Side-chain swaps in a minibinder against adenosylmethionine decarboxylase

Target, adenosylmethionine decarboxylase from Candidatus Poseidoniales: MANAHGVHILADYTGFFPKLDNTGEWILSLMEQVIDESTANRVHSHIEEFDGTSSPPGFAAVVLLDESHLTAHCYSEKGWLSIDCFTCGSTNPGAIIDAMHSAIQDASPGIKLEKRKTEARFTNG

Starting binder, 94 residues: GANPVLSEAYAKELTKEAFKVIRRLRRKIKKKEEEGEEEDEEELEEDYELRLELFSLLAKFRAAMRKKDKKGAAKYQKKLAKLMAEIKKRFFGQ

The two are predicted to dock like this:
């Protein structure tokens, strides 16, 4: 990334149907695990579960890091999962997304990566 | 009684150890592919089930830690440690 202060990596999946008791809790815990294995400092974690009454069934999860974040959103009935990692400073968002990808494949072998994209952020210099 | 103190520092170390075991299992399968060896459906399913169980137990342990559920955290720490020891013995020569 030429002359960027931040990097944002997006990954979109279909076929996300893991055999888990609570997929949202598992995803949040995985996000925390991946962050704790990295050089990033975890600041806060949160998940919102959607039961289908006002939003489709699924969840939205976030882990806030020093100068960064990792998020996930899932439409459980459709098997759609989107994750993103936005980092500033020395944290390697590619390594974080790679670790997430590997675990997600392990949990849901039929999953398909539809899109992975890297965007330079804070490029105003 | 070998019940470790369940601190955030311990949780980070347990997480690192679990990831090491998961990565070794993945490397075992990848190495077979690189050497042109065939694996069968039963072996692939066992490998998948072991990795999924490791992830599931670790997730339950971390969830118990977030909720300050000391009994649950101890329960899942013990199950995770036992599974890791079994995997090391069966597949890594320990």

The site covered two target helices, one running through Glu25 to Glu37 and one bearing Ala103, Asp106 and Ala107, plus nearby loops. It was largely acidic, with a nonpolar patch around Trp26, and the binder met it with helices 1 and 2. All structures and changes in binding here were predicted, not measured. Each step was compared with the parent sequence, meaning the best design up to then.

With K12R, in helix 1, the binder was predicted to bind the target about as before. Arginine lay against target Asp36 as lysine had, keeping a positive charge beside the acid. The parent sequence stayed.

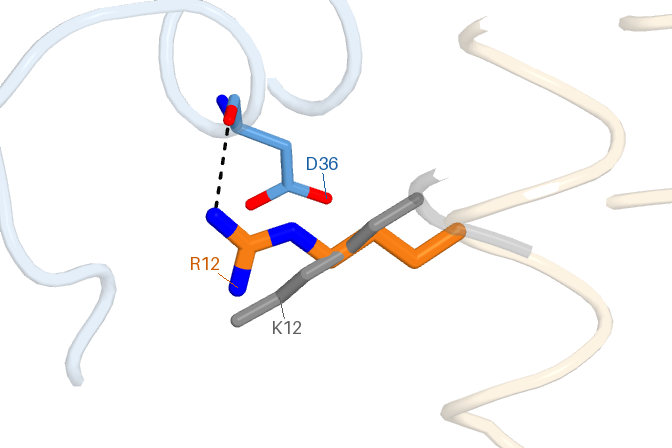
K12R beside target Asp36, with the old side chain gray, the new one orange and target residues blue. These views use one predicted model apiece and draw its polar contacts as dashes; the text counts only contacts that most of the models share.

For Y48R, in helix 2, the model expected binding to fall. Binder Tyr48 had rested on target Asp106, Ala107 and Pro109 and hydrogen-bonded to the Ala107 backbone. The variant could not be placed reliably, so a need for a ring here was only an inference.

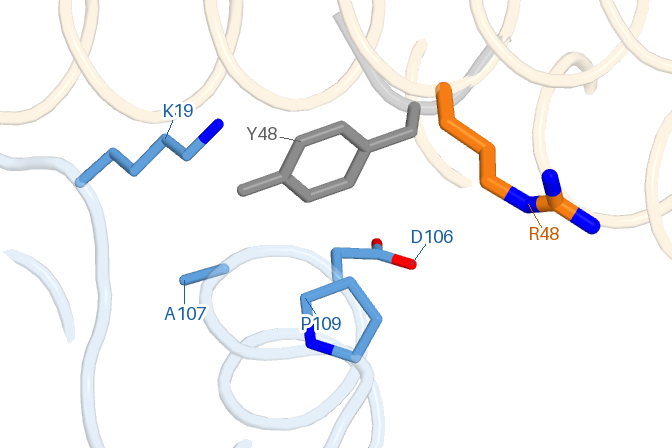
Y48R laid onto the earlier pose, with target Lys19, Asp106, Ala107 and Pro109.

The R26H+L52Y variant came out as a weaker predicted binder than the parent sequence. It removed the salt bridge from binder Arg26 to target Asp106 and put a bulky ring where binder Leu52 had met target Ala107. Its placement was uncertain, and neither swap could be blamed alone.

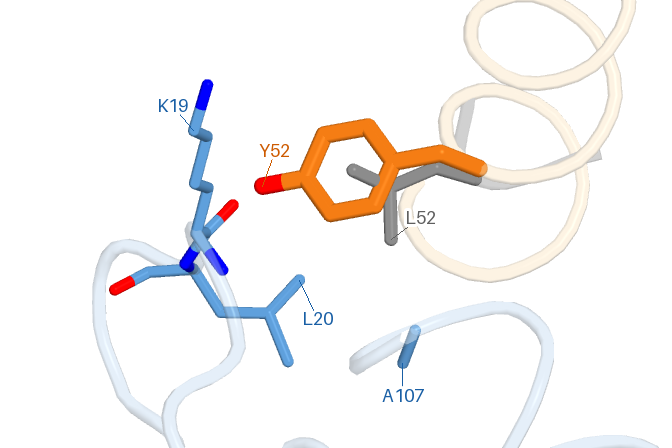
L52Y laid onto the earlier pose, with target Lys19, Leu20 and Ala107.

The F55Y variant's affinity probably rose above that of the parent sequence. Phe55, in binder helix 2, had touched target Trp26, Ala103 and Asp106. Tyrosine kept the Trp26 contact, met Ala107 and hydrogen-bonded to Asp106. A ring tipped with a hydroxyl appeared to suit a nonpolar patch edged by an acid. F55Y was carried forward.

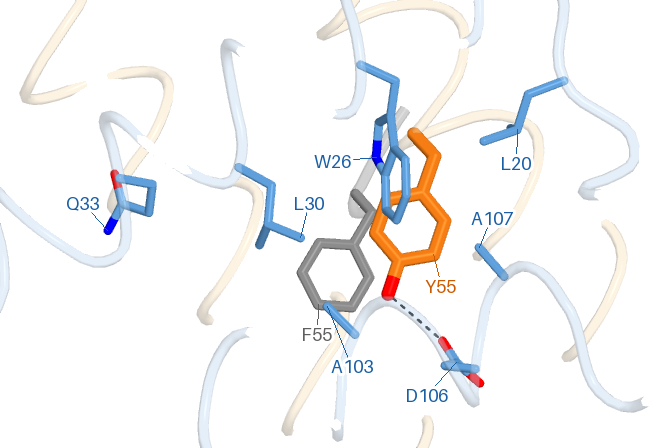
F55Y among target residues including Trp26, Ala103, Asp106 and Ala107.

With R23H+R26Y, the binder was predicted to bind less readily. The two helix 1 arginines had engaged target Glu37 and Asp106. The variant sat differently, with binder His23 on target Phe50 and Ala60 and binder Tyr26 on target His73 and Ser82. Losing both charges may have loosened its hold on the acidic site.

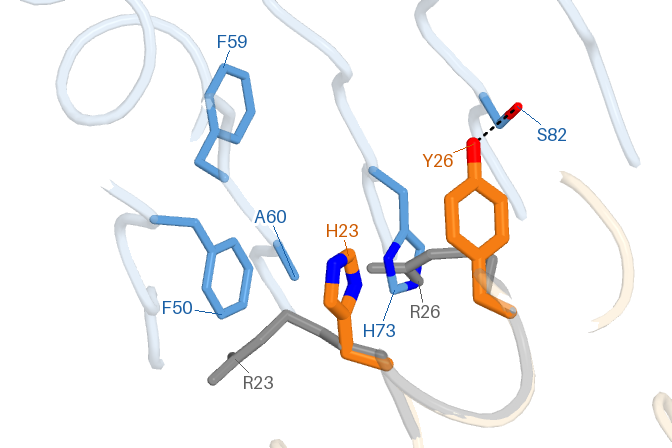
R23H+R26Y with the old binder laid onto the new pose, near target Phe50, Ala60, His73 and Ser82.

For R62Q, in helix 2, the model expected weaker binding. Glutamine kept the contact with target Ser29 but lost the salt bridge to Glu32. That bridge seemed to outweigh any repulsion between the arginine and nearby target Arg42.

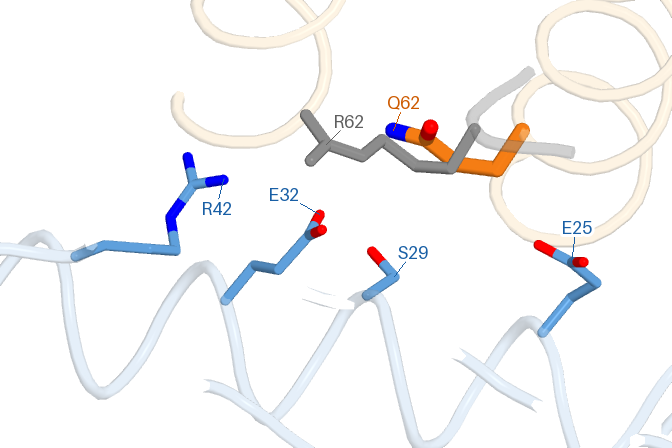
R62Q with target Glu25, Ser29, Glu32 and Arg42.

The A59L variant was a much weaker binder in the prediction, with no dependable placement. Ala59, in binder helix 2, had sat directly against target Trp26, where there was probably no room for leucine.

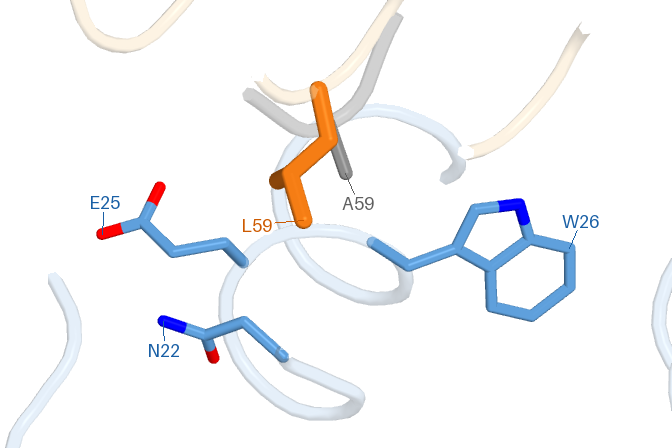
A59L with target Asn22, Glu25 and Trp26.

The S56N+L58M variant's predicted affinity climbed far above that of the parent sequence. In helix 2, Ser56 had only grazed target Leu20, whereas the longer asparagine lay against Leu20 and Asp21 and hydrogen-bonded to the Asp21 backbone. Binder Met58 brushed target Trp26 and Ser29, little more than leucine had done. The new grip on the loop was a plausible cause, but the swaps were not separated. Both were carried forward.

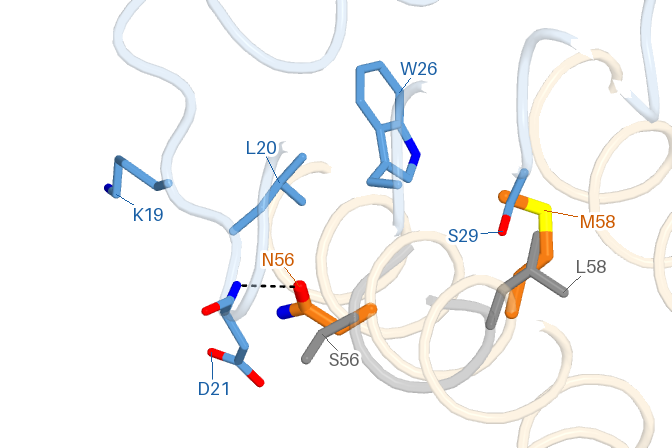
S56N+L58M with target Lys19, Leu20, Asp21, Trp26 and Ser29.

With K16G, in helix 1, the binder was predicted to bind more readily. Lys16 had made a backbone hydrogen bond to target Gln33, while glycine only skimmed Gln33 and Glu37. Binder Lys12, however, gained hydrogen bonds to target Gln33 and the Asp36 backbone, and binder Arg62 settled against Gln33. Removing the side chain may have let the helices nestle closer. K16G joined the parent sequence.

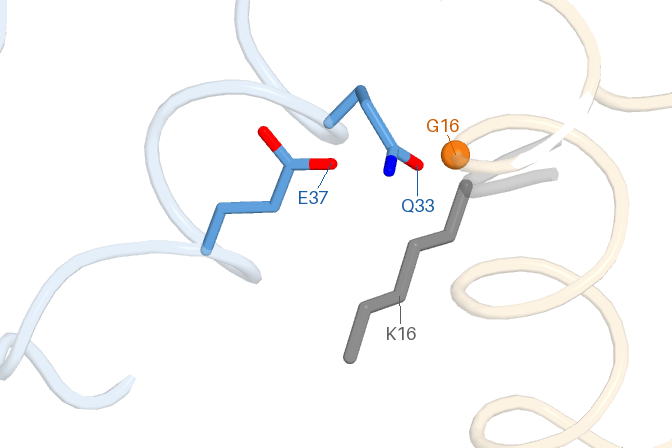
K16G with target Gln33 and Glu37.

For A59G, the model expected binding to drop. Glycine made a backbone hydrogen bond to target Ser29 but gave up the contact with Trp26, and binder Lys12 lost its hydrogen bonds. With leucine also disfavored, a methyl group looked like the fitting size.

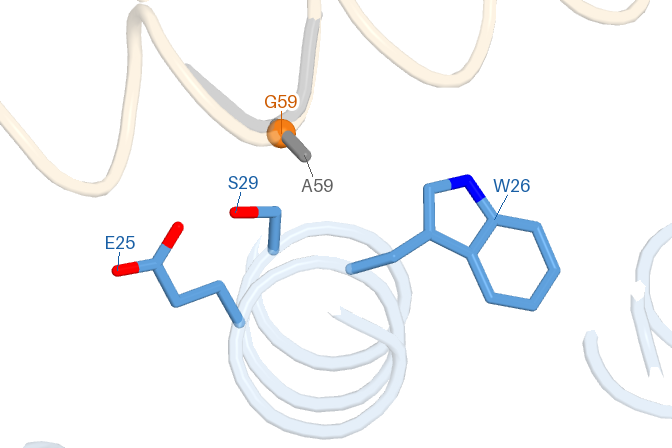
A59G with target Glu25, Trp26 and Ser29.

The R51I variant, changed in helix 2, was predicted to be neither stronger nor weaker. Isoleucine traded a salt bridge with target Asp106 for simple contact. Binder Phe19 and Arg23 picked up target Glu37 while binder Lys12 lost its hydrogen bonds, so gains and losses may have cancelled. The swap was not kept.

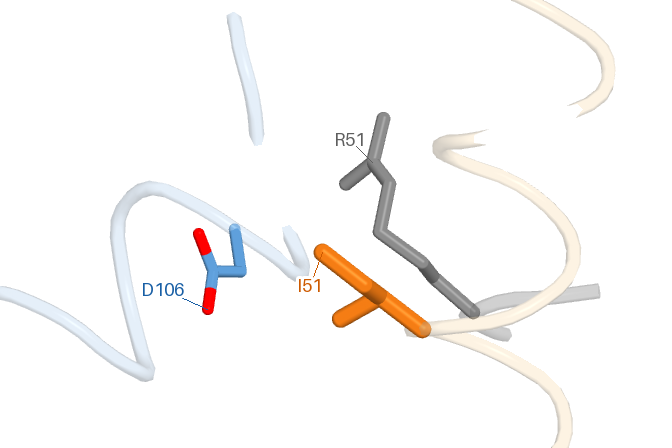
R51I beside target Asp106.

The G16K+L52V variant's affinity probably sank below that of the parent sequence. The restored binder Lys16 touched target Glu37, and valine hardly reached target Lys19, against which Leu52 had rested. Binder Arg62 and Ala63 also lost packing against target Glu32 and Glu25, respectively. Undoing the glycine might alone have explained the decline.

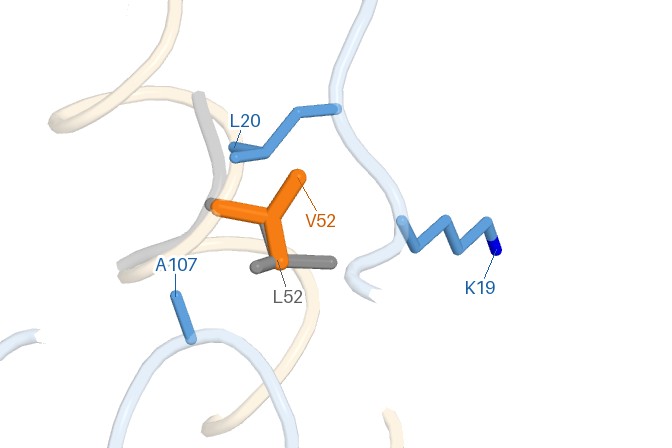
L52V with target Lys19, Leu20 and Ala107.

With R62A, the binder was expected to bind less readily. Arg62 had by then formed salt bridges to target Glu32 and Asp36 and a hydrogen bond to Gln33, none of which alanine could make. The bridge from binder Glu8 to target Arg42 went too. As with glutamine, the missing charge was a likely cause.

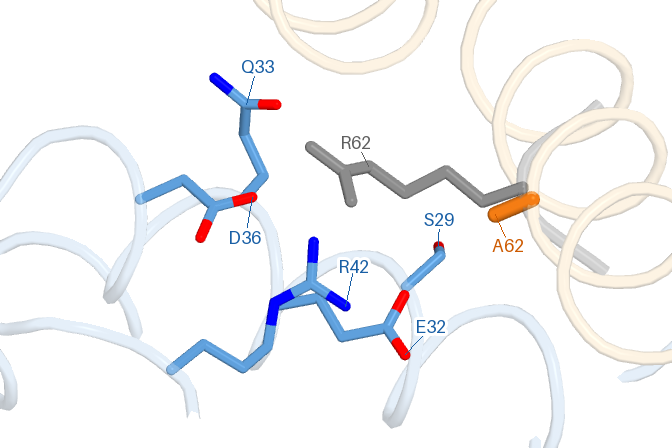
R62A with target Ser29, Glu32, Gln33, Asp36 and Arg42.

For S7I+A59G, the model expected a steep fall in binding. Gly59 again exchanged contact with target Trp26 for a backbone hydrogen bond to Ser29. The loss exceeded that of A59G alone, but the contacts did not explain why: binder position 7, in a loop, had no lasting target contact as either residue.

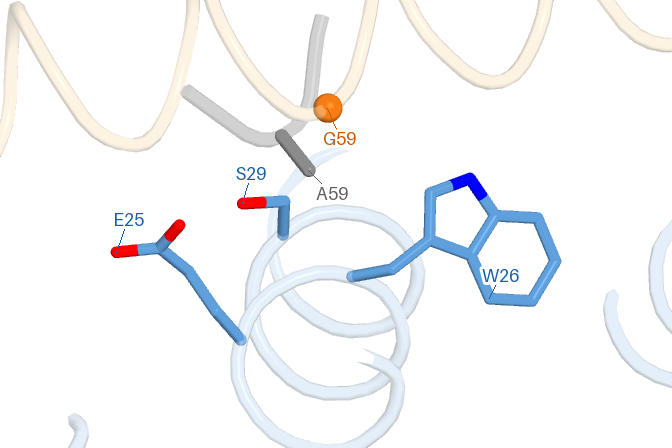
A59G with target Glu25, Trp26 and Ser29.

The K78E variant matched the parent sequence in predicted binding. Neither side chain at this helix 3 position engaged the target, which probably explained why reversing the charge mattered so little. It was not adopted.

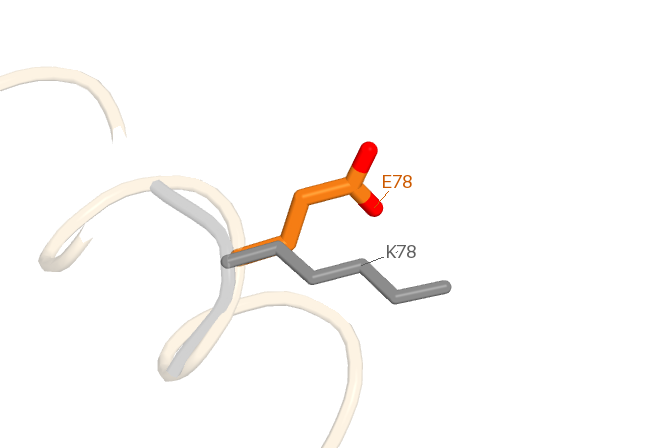
K78E, with no target residue close enough to draw.

The A63P variant's affinity probably slipped below that of the parent sequence. Proline still touched target Glu25, and binder Arg66 gained a salt bridge there, but Arg66 lost its hydrogen bond to target Ser29 and binder Arg62 its packing against Gln33. Proline lacks the backbone NH that a helix uses and may have distorted helix 2.

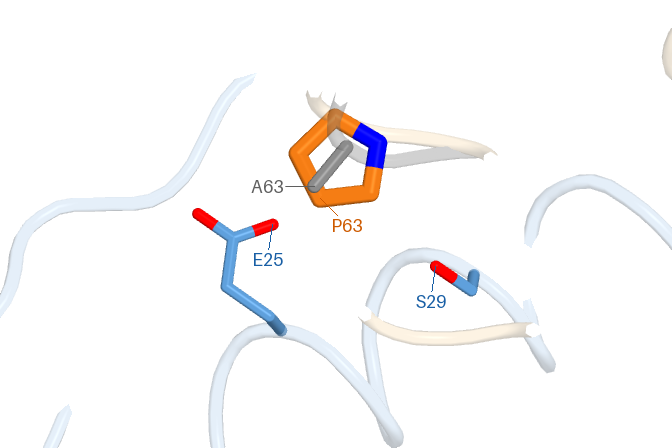
A63P with target Glu25 and Ser29.

With G16K+M58L, the binder was predicted to bind less well. Binder Lys16 only grazed target Gln33 and Glu37, as glycine had, and Leu58 lost methionine's faint contact with target Ser29. Binder Lys12 also lost its hydrogen bonds. The result fitted a preference for Gly16 but left methionine's own worth unsettled.

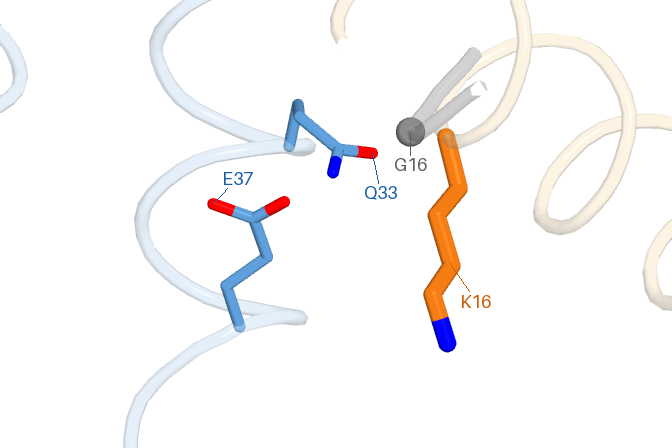
G16K with target Gln33 and Glu37.

For Y55V, the model expected binding to fall sharply. Valine still touched target Trp26 but lost Ala107 and the hydrogen bond to Asp106, and binder Asn56 no longer lay against target Asp21. The short, branched side chain apparently could not span the two target helices.

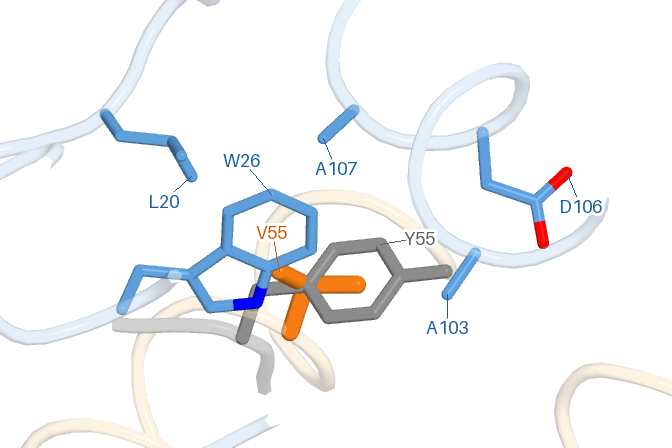
Y55V with target Leu20, Trp26, Ala103, Asp106 and Ala107.

The Y48F variant was about level with the parent sequence in predicted binding. Phenylalanine rested on target Pro109 just as tyrosine had, suggesting that the hydroxyl was dispensable. The swap was not kept.

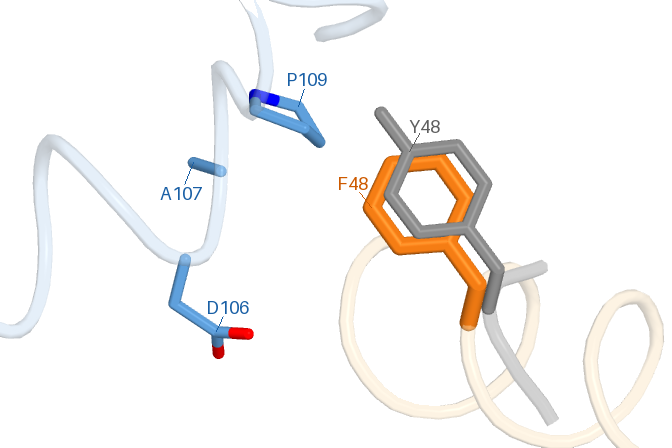
Y48F with target Asp106, Ala107 and Pro109.

The best design carried K16G+F55Y+S56N+L58M. It had a confidently modelled interface and was predicted to bind far better than the starting binder.

Final sequence: GANPVLSEAYAKELTGEAFKVIRRLRRKIKKKEEEGEEEDEEELEEDYELRLELYNLMAKFRAAMRKKDKKGAAKYQKKLAKLMAEIKKRFFGQ

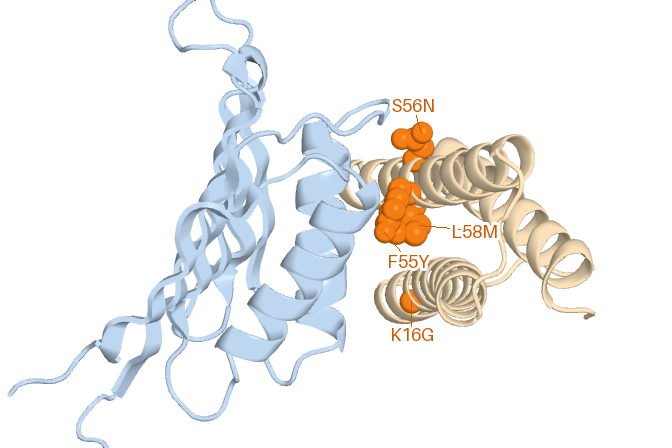
The whole final complex, with the target pale blue, the binder pale orange and side chains that differ from the start as orange spheres.

The predictions favored an interface carried mainly by binder helix 2. Position 55 called for an aromatic ring on target Trp26, preferably tyrosine bonding to Asp106, position 59 for alanine against the same tryptophan, and position 48 for a ring on target Pro109. Arginine at 62 suited target Glu32 and Asp36. Asn56, reaching the target's Leu20 and Asp21 loop, was favored together with Met58. In helix 1, glycine was preferred to lysine at 16, and either lysine or arginine served at 12. Binder positions 51 and 78 tolerated the swaps tried.

The predictions argued against a larger or smaller residue at binder position 59, valine at 55, arginine at 48, a neutral residue at 62 and proline at 63. Keeping binder Arg23, Arg26 and Leu52 also looked safer, although they were only ever changed in pairs with another swap.